Student: The target is an archaeal MoaD family protein: MRVKVQLFATLRRFGKEFEVEGNSLEEILKKLAERLGEEFYREIFDENGKIRSDRIITVDGRNIKDERPKLKEGSVIAIFPPIAGG

The starting antibody Fv is: VH: QVQLVQSGAEVKKPGSSVKVSCKASGGTFSSMAISWVRQAPGQGLEWMGGINLMIDYINYAQKFQGRVTITADESTSTAYMELSSLRSEDTAVYYCARLTLYVDLKRSTFSIFFDIWGQGTTVTVSS VL: QSALTQPASVSASPGQSITISCTGTSSDVFDYAGPSWYQQHPGKAPKLLIFDASIRASGVSHRFSGSKSGNTASLTISGLQAEDEADYYCSSLDDNDLIVFGTGTKVTVL

The predicted pose of the binder on its target:
Amino acid sequence: MRVKVQLFATLRRFGKEFEVEGNSLEEILKKLAERLGEEFYREIFDENGKIRSDRIITVDGRNIKDERPKLKEGSVIAIFPPIAGG
Amino acid sequence: QVQLVQSGAEVKKPGSSVKVSCKASGGTFSSMAISWVRQAPGQGLEWMGGINLMIDYINYAQKFQGRVTITADESTSTAYMELSSLRSEDTAVYYCARLTLYVDLKRSTFSIFFDIWGQGTTVTVSS
Amino acid sequence: QSALTQPASVSASPGQSITISCTGTSSDVFDYAGPSWYQQHPGKAPKLLIFDASIRASGVSHRFSGSKSGNTASLTISGLQAEDEADYYCSSLDDNDLIVFGTGTKVTVL
């Protein structure tokens, strides 16, 4: 599947939007981290290689914590840093 | 339909603490982000801090770091803000408000905003 | 993080249009998050008017419109009415992902 990854708020220091091929959220974000470097990897993944639970992530406008993501061709993934509003 | 209902007015002495409650009804509390915003008499709105329950994240404005504690009790759907070492300049109306995130995927834009506000809690600090 | 700067007051006669500015200190402040606008009548909680620079909240009159350009957001009230006499605040994220409010603008209907 070919998807878009959009970065928001302070994550935009790495770029605004990327096209990535993958079959899962984890695969897509690992491939993106290979392109963007170690600082980006640490923003998204914890020391165990898992996606950090305090990141706000949506797939086609749906927060992944509300429902299991369903990736399809042309899906848009949006990623934010922790916001508390804050 | 979400509502936020706050605890009643407080009169406090300098050096004491105040704890204001904010009870949510409607919606899913465990997915809410709740902020605290204060307004001194005749002054503007001042963000104090917030809690995002969906991601278990708390942050505070630098001005209040060390004096404010924000907590939540999911069993009662209630958020709390405690301000310690009170001074006369802490006299204000204290609001809780729900923070909502909006994303426009076509424009690649994003906004956060306070769509639900509590009624406010007046805290008066006097000797 | 500095507050967003707004004029202290704006006044006009009924039926006129007014524009309230909201200016950040960094050139890309509104690229991090689109601004929101709030109306507050005396003794009342603030009410959301606009989010993402230009989207009206549900139930908000079409007399209210918003825009942004560079580091400046604008709220326009057309066909000014007596009930529009209130305080108005903008809000956004700063460059540390913290909430910031504007300094506030008192609107007086003459």

All structures and binding changes here are predictions, not measurements.

With each chain numbered sequentially, the first round changes heavy-chain phenylalanine 110 to lysine and light-chain aspartate 31 to glutamate. The phenylalanine, in CDR-H3, lies against target Phe8, Ala9, Phe80 and Ile83; the aspartate's backbone, in CDR-L1, hydrogen-bonds to target Arg12. What happens?

Tutor: Predicted binding is sharply reduced. Lysine keeps only target Phe8 and Phe80, glutamate loses the bond to Arg12, and other CDR-H3 hydrogen bonds disappear. A charge in a hydrophobic patch is probably costly, though either mutation could contribute.

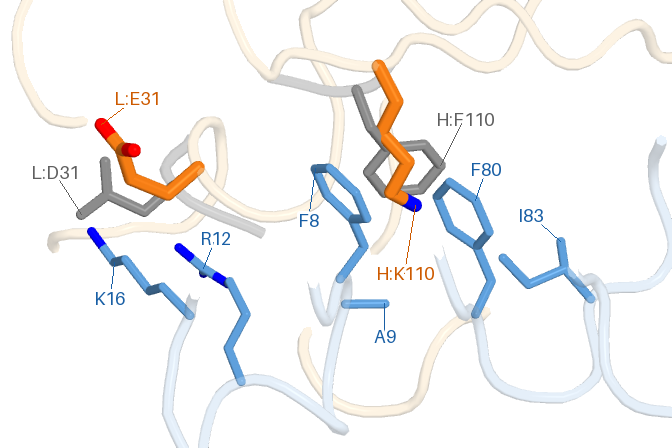
Heavy-chain phenylalanine 110 to lysine and light-chain aspartate 31 to glutamate, with old side chains gray, new ones orange, and target residues including Phe8, Arg12 and Phe80 blue. Only one of the repeated predictions is pictured each time, with dashes for its possible hydrogen bonds; the text counts only contacts that most of the models share.

Student: What about heavy-chain phenylalanine 110 to leucine, on that same patch?

Tutor: It ranks about level, so the starting design remains the current lead. Leucine holds target Phe8 and Phe80 but releases Ala9 and Ile83. Hydrophobicity seems to matter more here than an aromatic ring.

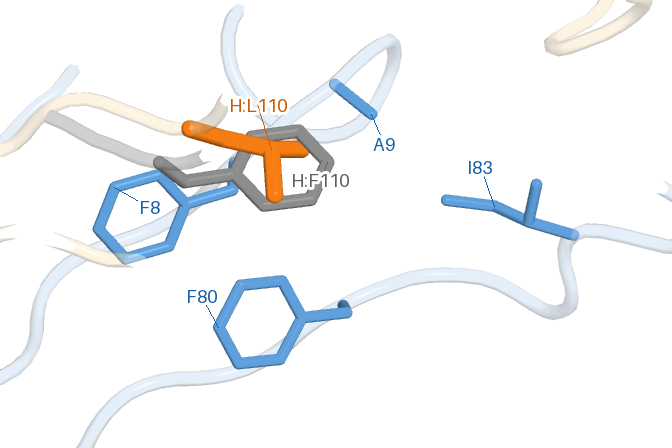
Heavy-chain phenylalanine 110 to leucine, beside target Phe8, Ala9, Phe80 and Ile83.

Student: Next come heavy-chain tyrosine 57 to leucine and leucine 101 to valine. The tyrosine, in CDR-H2, covers target Pro82, Ile83 and Ala84; the CDR-H3 leucine meets target Ile56 and Phe80.

Tutor: The pair underperforms in silico. Heavy-chain Leu57 keeps the tyrosine's partners, but the valine only grazes target Gly86. It may be too short to reach the hydrophobic surface.

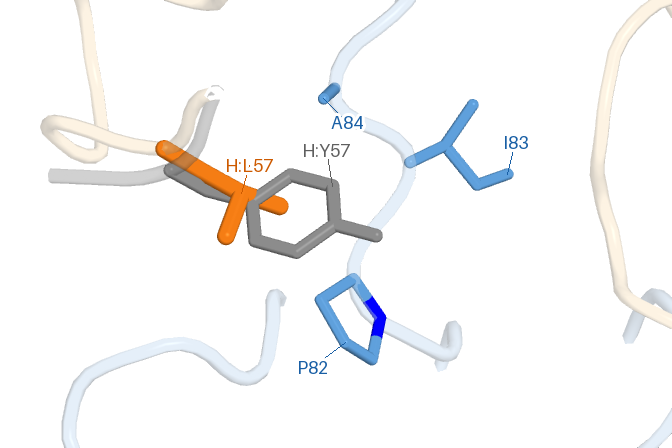
Heavy-chain tyrosine 57 to leucine, against target Pro82, Ile83 and Ala84.

Student: And heavy-chain asparagine 59 to tryptophan? This CDR-H2 residue hardly reaches target Ala84.

Tutor: The modelled interaction gets weaker. Tryptophan covers target Pro82 through Ala84 and hydrogen-bonds to the Pro82 backbone, but heavy-chain Tyr57 loses target Ile83 and Ala84. The new ring may simply compete with a useful neighbor.

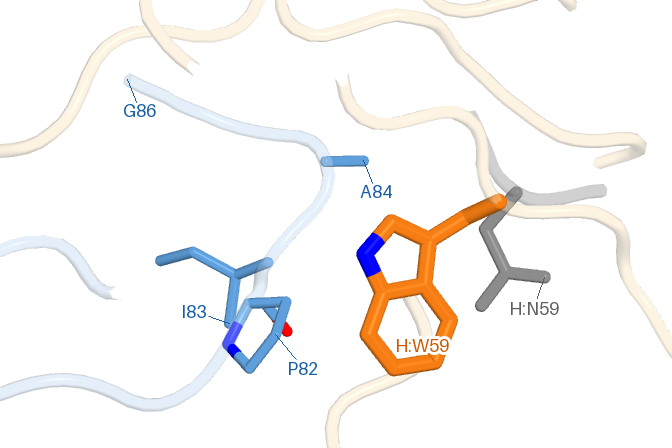
Heavy-chain asparagine 59 to tryptophan, near target Pro82, Ile83 and Ala84.

Student: How about heavy-chain valine 103 to leucine with leucine 105 to isoleucine, both in CDR-H3? The valine touches target Phe8 and Phe80; the leucine touches target Asp60 and Val76, and its backbone bonds to Gln6.

Tutor: This comes out ahead in the prediction and becomes the current lead. Heavy-chain Leu103 meets target Phe8 and Ala78, while the isoleucine retains target Val76 and the Gln6 bond. A closer hydrophobic fit is plausible, but neither mutation can be credited alone.

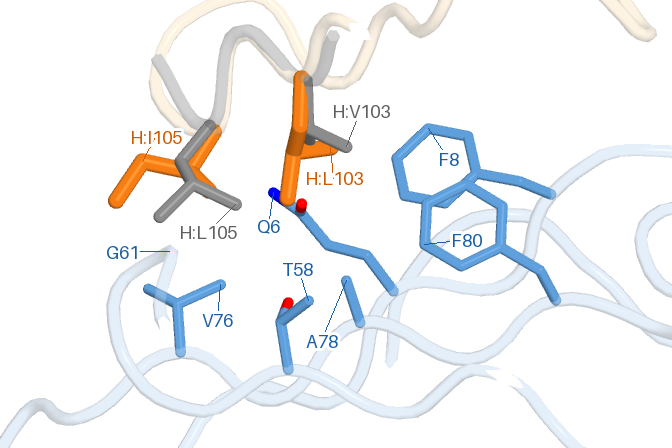
Heavy-chain valine 103 to leucine and leucine 105 to isoleucine, among target Gln6, Phe8, Val76, Ala78 and Phe80.

Student: What does light-chain tyrosine 32 to glutamine do? Here the CDR-L1 tyrosine contacts target Ala9, Thr10 and Arg12, with a backbone-to-backbone bond to Ala9.

Tutor: Predicted binding is essentially unchanged, and tyrosine stays. Glutamine keeps only the contact and bond with target Ala9, suggesting that the ring's other contacts add little.

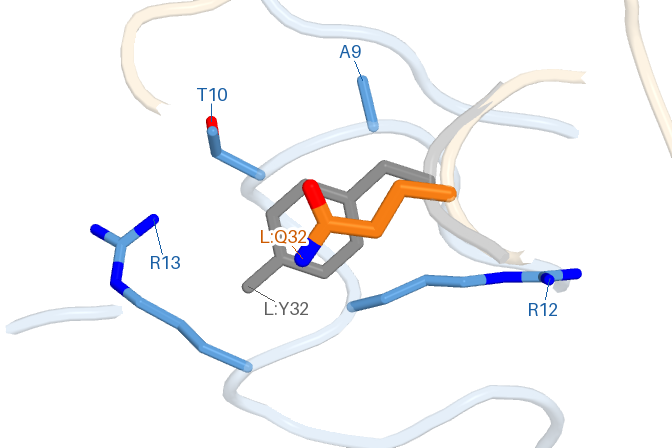
Light-chain tyrosine 32 to glutamine, beside target Ala9, Thr10 and Arg12.

Student: The next round changes heavy-chain leucine 101 to arginine and threonine 109 to methionine. The leucine rests on target Phe80; the threonine, also in CDR-H3, brushes target Phe8.

Tutor: It ranks far lower. Arginine keeps target Phe80 and bonds to the Gly86 backbone, while methionine remains peripheral. That hydrogen bond probably cannot repay the cost of stripping water from a charged group, although methionine may share the blame.

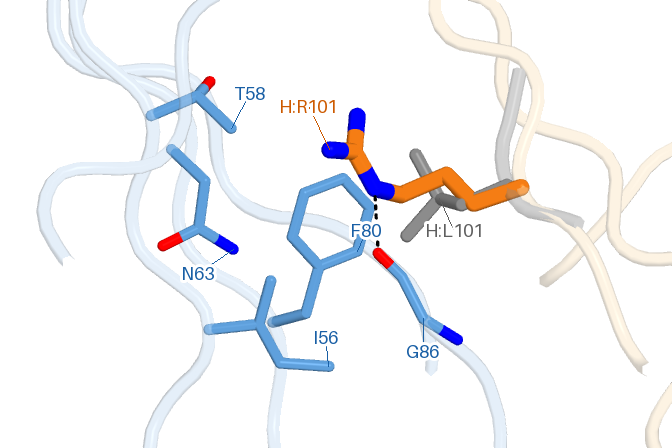
Heavy-chain leucine 101 to arginine, near target Ile56, Phe80 and Gly86.

Student: What of heavy-chain serine 31 to tyrosine with phenylalanine 110 to lysine? The CDR-H1 serine skims target Asp66, and the phenylalanine still covers target Phe8, Ala9, Phe80 and Ile83.

Tutor: The modelled interaction gets much weaker. Tyrosine reaches target Asp66, but lysine loses Ala9 and Ile83 and sits near the target's positive Arg12. Both designs containing this lysine fare badly, making it the likelier cause.

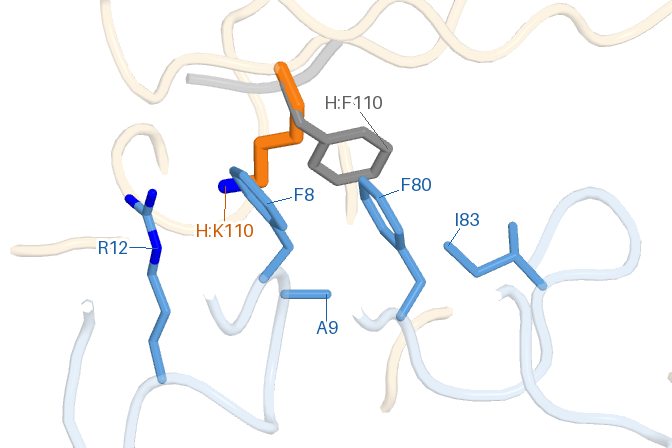
Heavy-chain phenylalanine 110 to lysine, near target Phe8, Arg12 and Phe80.

Student: Then comes heavy-chain serine 31 to lysine, again beside target Asp66, with heavy-chain leucine 99 to threonine. That CDR-H3 leucine touches target Gly85.

Tutor: Predicted binding is improved, and both mutations join the current lead. Lysine forms a salt bridge with target Asp66. Threonine keeps target Gly85 and adds a backbone-to-backbone bond with Gly86, perhaps because a smaller side chain lets the target's tail approach. Either gain could be responsible.

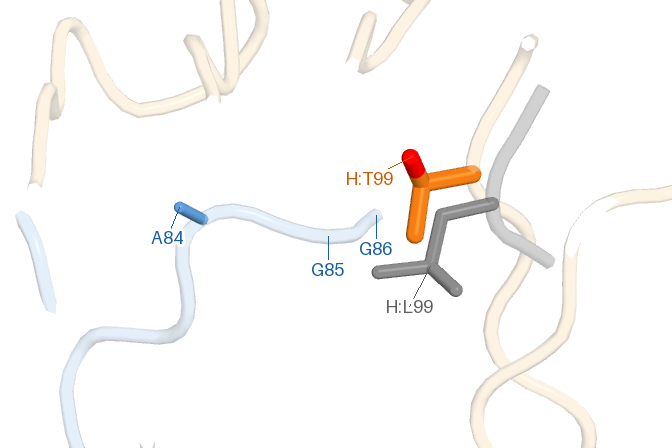
Heavy-chain leucine 99 to threonine, beside target Ala84, Gly85 and Gly86.

Student: And heavy-chain lysine 31 to asparagine with alanine 33 to tyrosine? The lysine makes that salt bridge; the alanine, also in CDR-H1, sits against target Gly85.

Tutor: They fall far behind in the prediction. The bridge disappears, and tyrosine finds no partner beyond target Gly85. Lost charge pairing and crowding near the tail may both contribute.

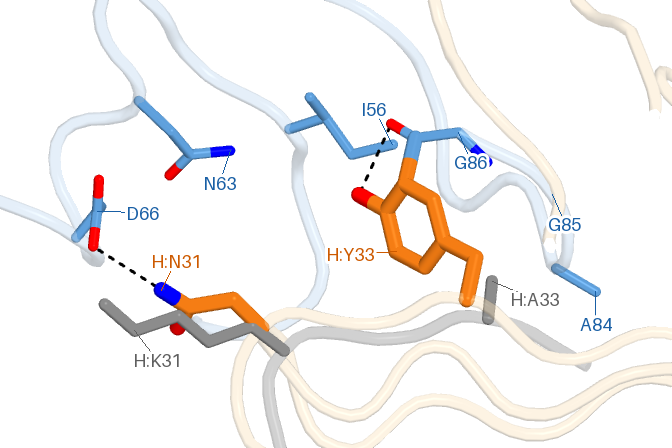
Heavy-chain lysine 31 to asparagine and alanine 33 to tyrosine, near target Asp66 and Gly85.

Student: What about heavy-chain lysine 31 to arginine at that bridge, plus heavy-chain isoleucine 112 to leucine? The CDR-H3 isoleucine contacts target Ile83 and Gly85.

Tutor: It is roughly a tie in silico, so neither is kept. Arginine also pairs with target Asp66, and leucine has the isoleucine's partners. Preserving charge and hydrophobicity appears sufficient here.

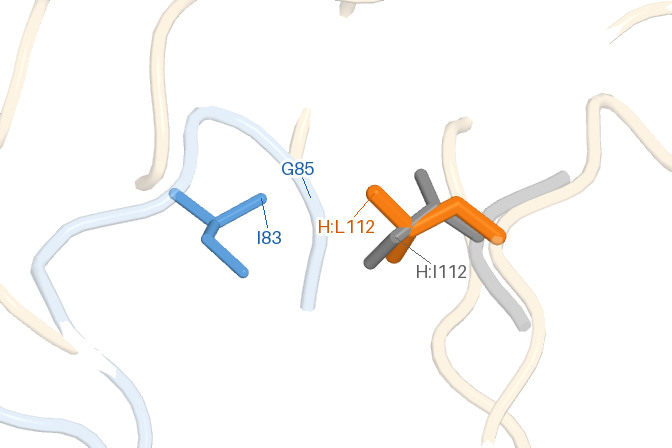
Heavy-chain isoleucine 112 to leucine, against target Ile83 and Gly85.

Student: Next are heavy-chain tyrosine 57 to arginine and light-chain aspartate 97 to leucine. The tyrosine spans target Pro82 through Ala84; the CDR-L3 aspartate hydrogen-bonds to both the backbone and side chain of target Thr10.

Tutor: This underperforms heavily in silico. Arginine pairs with target Asp54, but approaches the positive Arg55 and gives up Ile83 and Ala84. Leucine gains nonpolar contacts and a backbone bond to target Ala84, yet loses the Thr10 bonds. The gains apparently cannot replace the ring's packing and those polar links.

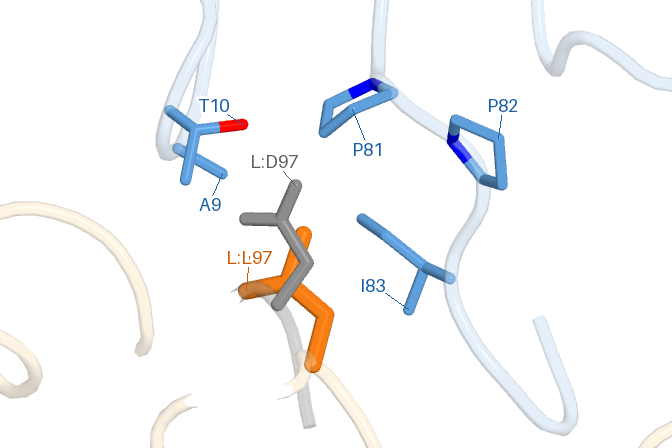
Light-chain aspartate 97 to leucine, among target Ala9, Thr10, Pro81 and Ile83.

Student: Does heavy-chain threonine 109 to arginine matter? The threonine has only a glancing contact with target Phe8.

Tutor: Predicted binding is reduced. Arginine is just as peripheral, but the backbones of heavy-chain Ser108 and light-chain Asp31 lose their bonds to target Arg12, and heavy-chain Leu103 leaves target Phe80. The effect seems indirect, perhaps through a shift of the loop.

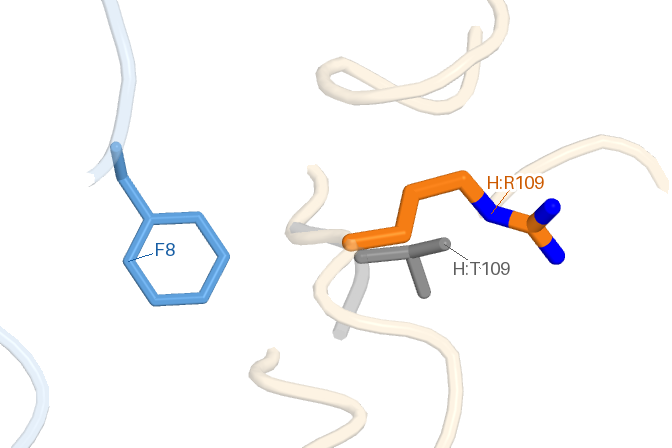
Heavy-chain threonine 109 to arginine, near target Phe8.

Student: How do heavy-chain tyrosine 57 to alanine and threonine 100 to asparagine fare? The tyrosine covers target Pro82 through Ala84, while the CDR-H3 threonine scarcely meets target Gly86.

Tutor: The design ranks lower. Alanine retains only target Ala84, and asparagine has no lasting contact. Losing the ring's broad surface is the likeliest explanation, though this round does not isolate it.

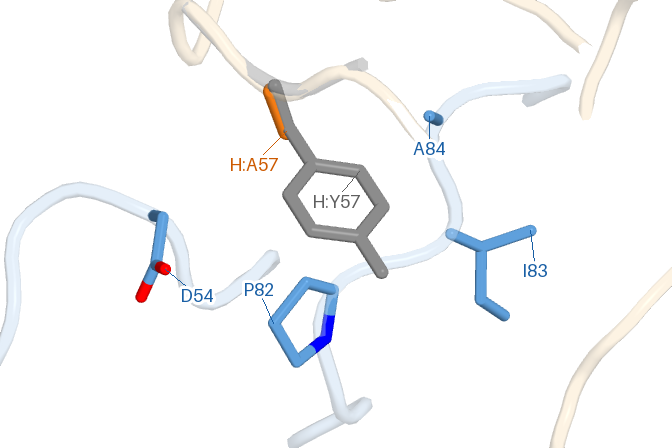
Heavy-chain tyrosine 57 to alanine, beside target Pro82, Ile83 and Ala84.

Student: Light-chain tyrosine 32 to glutamine comes up again. In the current lead, the tyrosine touches only target Ala9. What is the result?

Tutor: This time it outperforms in silico and is kept. Glutamine hydrogen-bonds to the target's Ala9 backbone and lies against Ala9 and Arg12. Earlier it replaced a better-connected tyrosine and bonded only through its own backbone, which may explain the difference. A mutation's value can depend on the surrounding design.

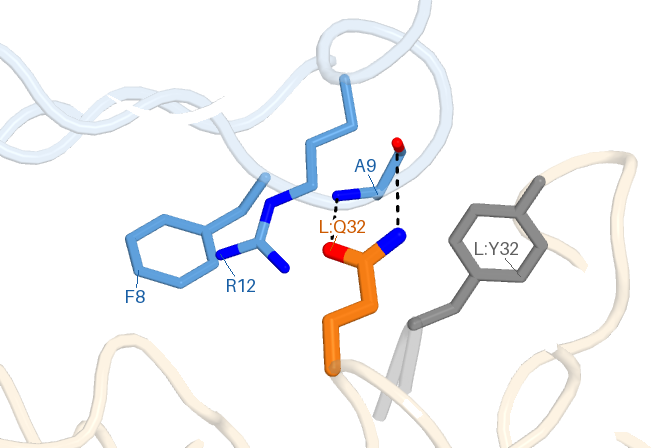
Light-chain tyrosine 32 to glutamine, with the old binder overlaid on the new pose, near target Phe8, Ala9 and Arg12.

Student: Which design is best overall?

Tutor: That one, which ranks far above the start. It carries heavy-chain Lys31, Thr99, Leu103 and Ile105, plus light-chain Gln32: VH: QVQLVQSGAEVKKPGSSVKVSCKASGGTFSKMAISWVRQAPGQGLEWMGGINLMIDYINYAQKFQGRVTITADESTSTAYMELSSLRSEDTAVYYCARTTLYLDIKRSTFSIFFDIWGQGTTVTVSS VL: QSALTQPASVSASPGQSITISCTGTSSDVFDQAGPSWYQQHPGKAPKLLIFDASIRASGVSHRFSGSKSGNTASLTISGLQAEDEADYYCSSLDDNDLIVFGTGTKVTVL

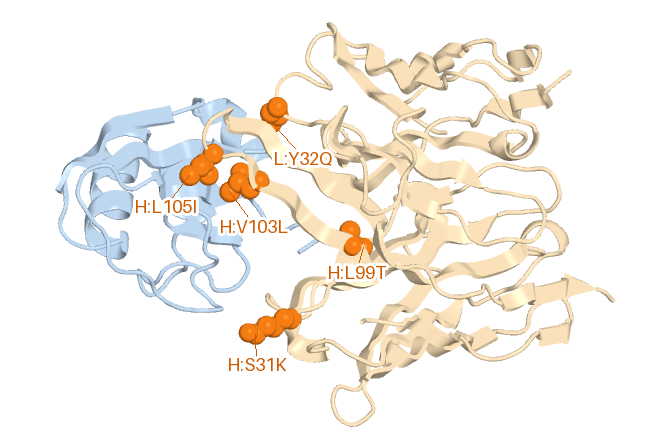
The final complex, with the target pale blue, the binder pale orange and side chains that differ from the start as orange spheres.

Student: So what does this target want from a binder?

Tutor: The predictions favor a hydrophobic CDR-H3 over target Phe8, Phe80 and their neighbors: heavy-chain Leu101, Leu103, Ile105, and phenylalanine or leucine at 110. Along the target's tail, from Pro82 to Gly86, they favor heavy-chain Tyr57, compact residues at 33 and 99, and isoleucine or leucine at 112.

Around that core, they favor matched polar groups: lysine or arginine at heavy-chain 31 for target Asp66, light-chain Gln32 for the target's Ala9 backbone, and light-chain Asp97 for target Thr10.

They disfavor positive charge at heavy-chain 57, 101, 109 and 110, smaller side chains at 57 and 101, and bulky rings at 33 and 59. Many of these preferences come from paired mutations, so they remain inferences.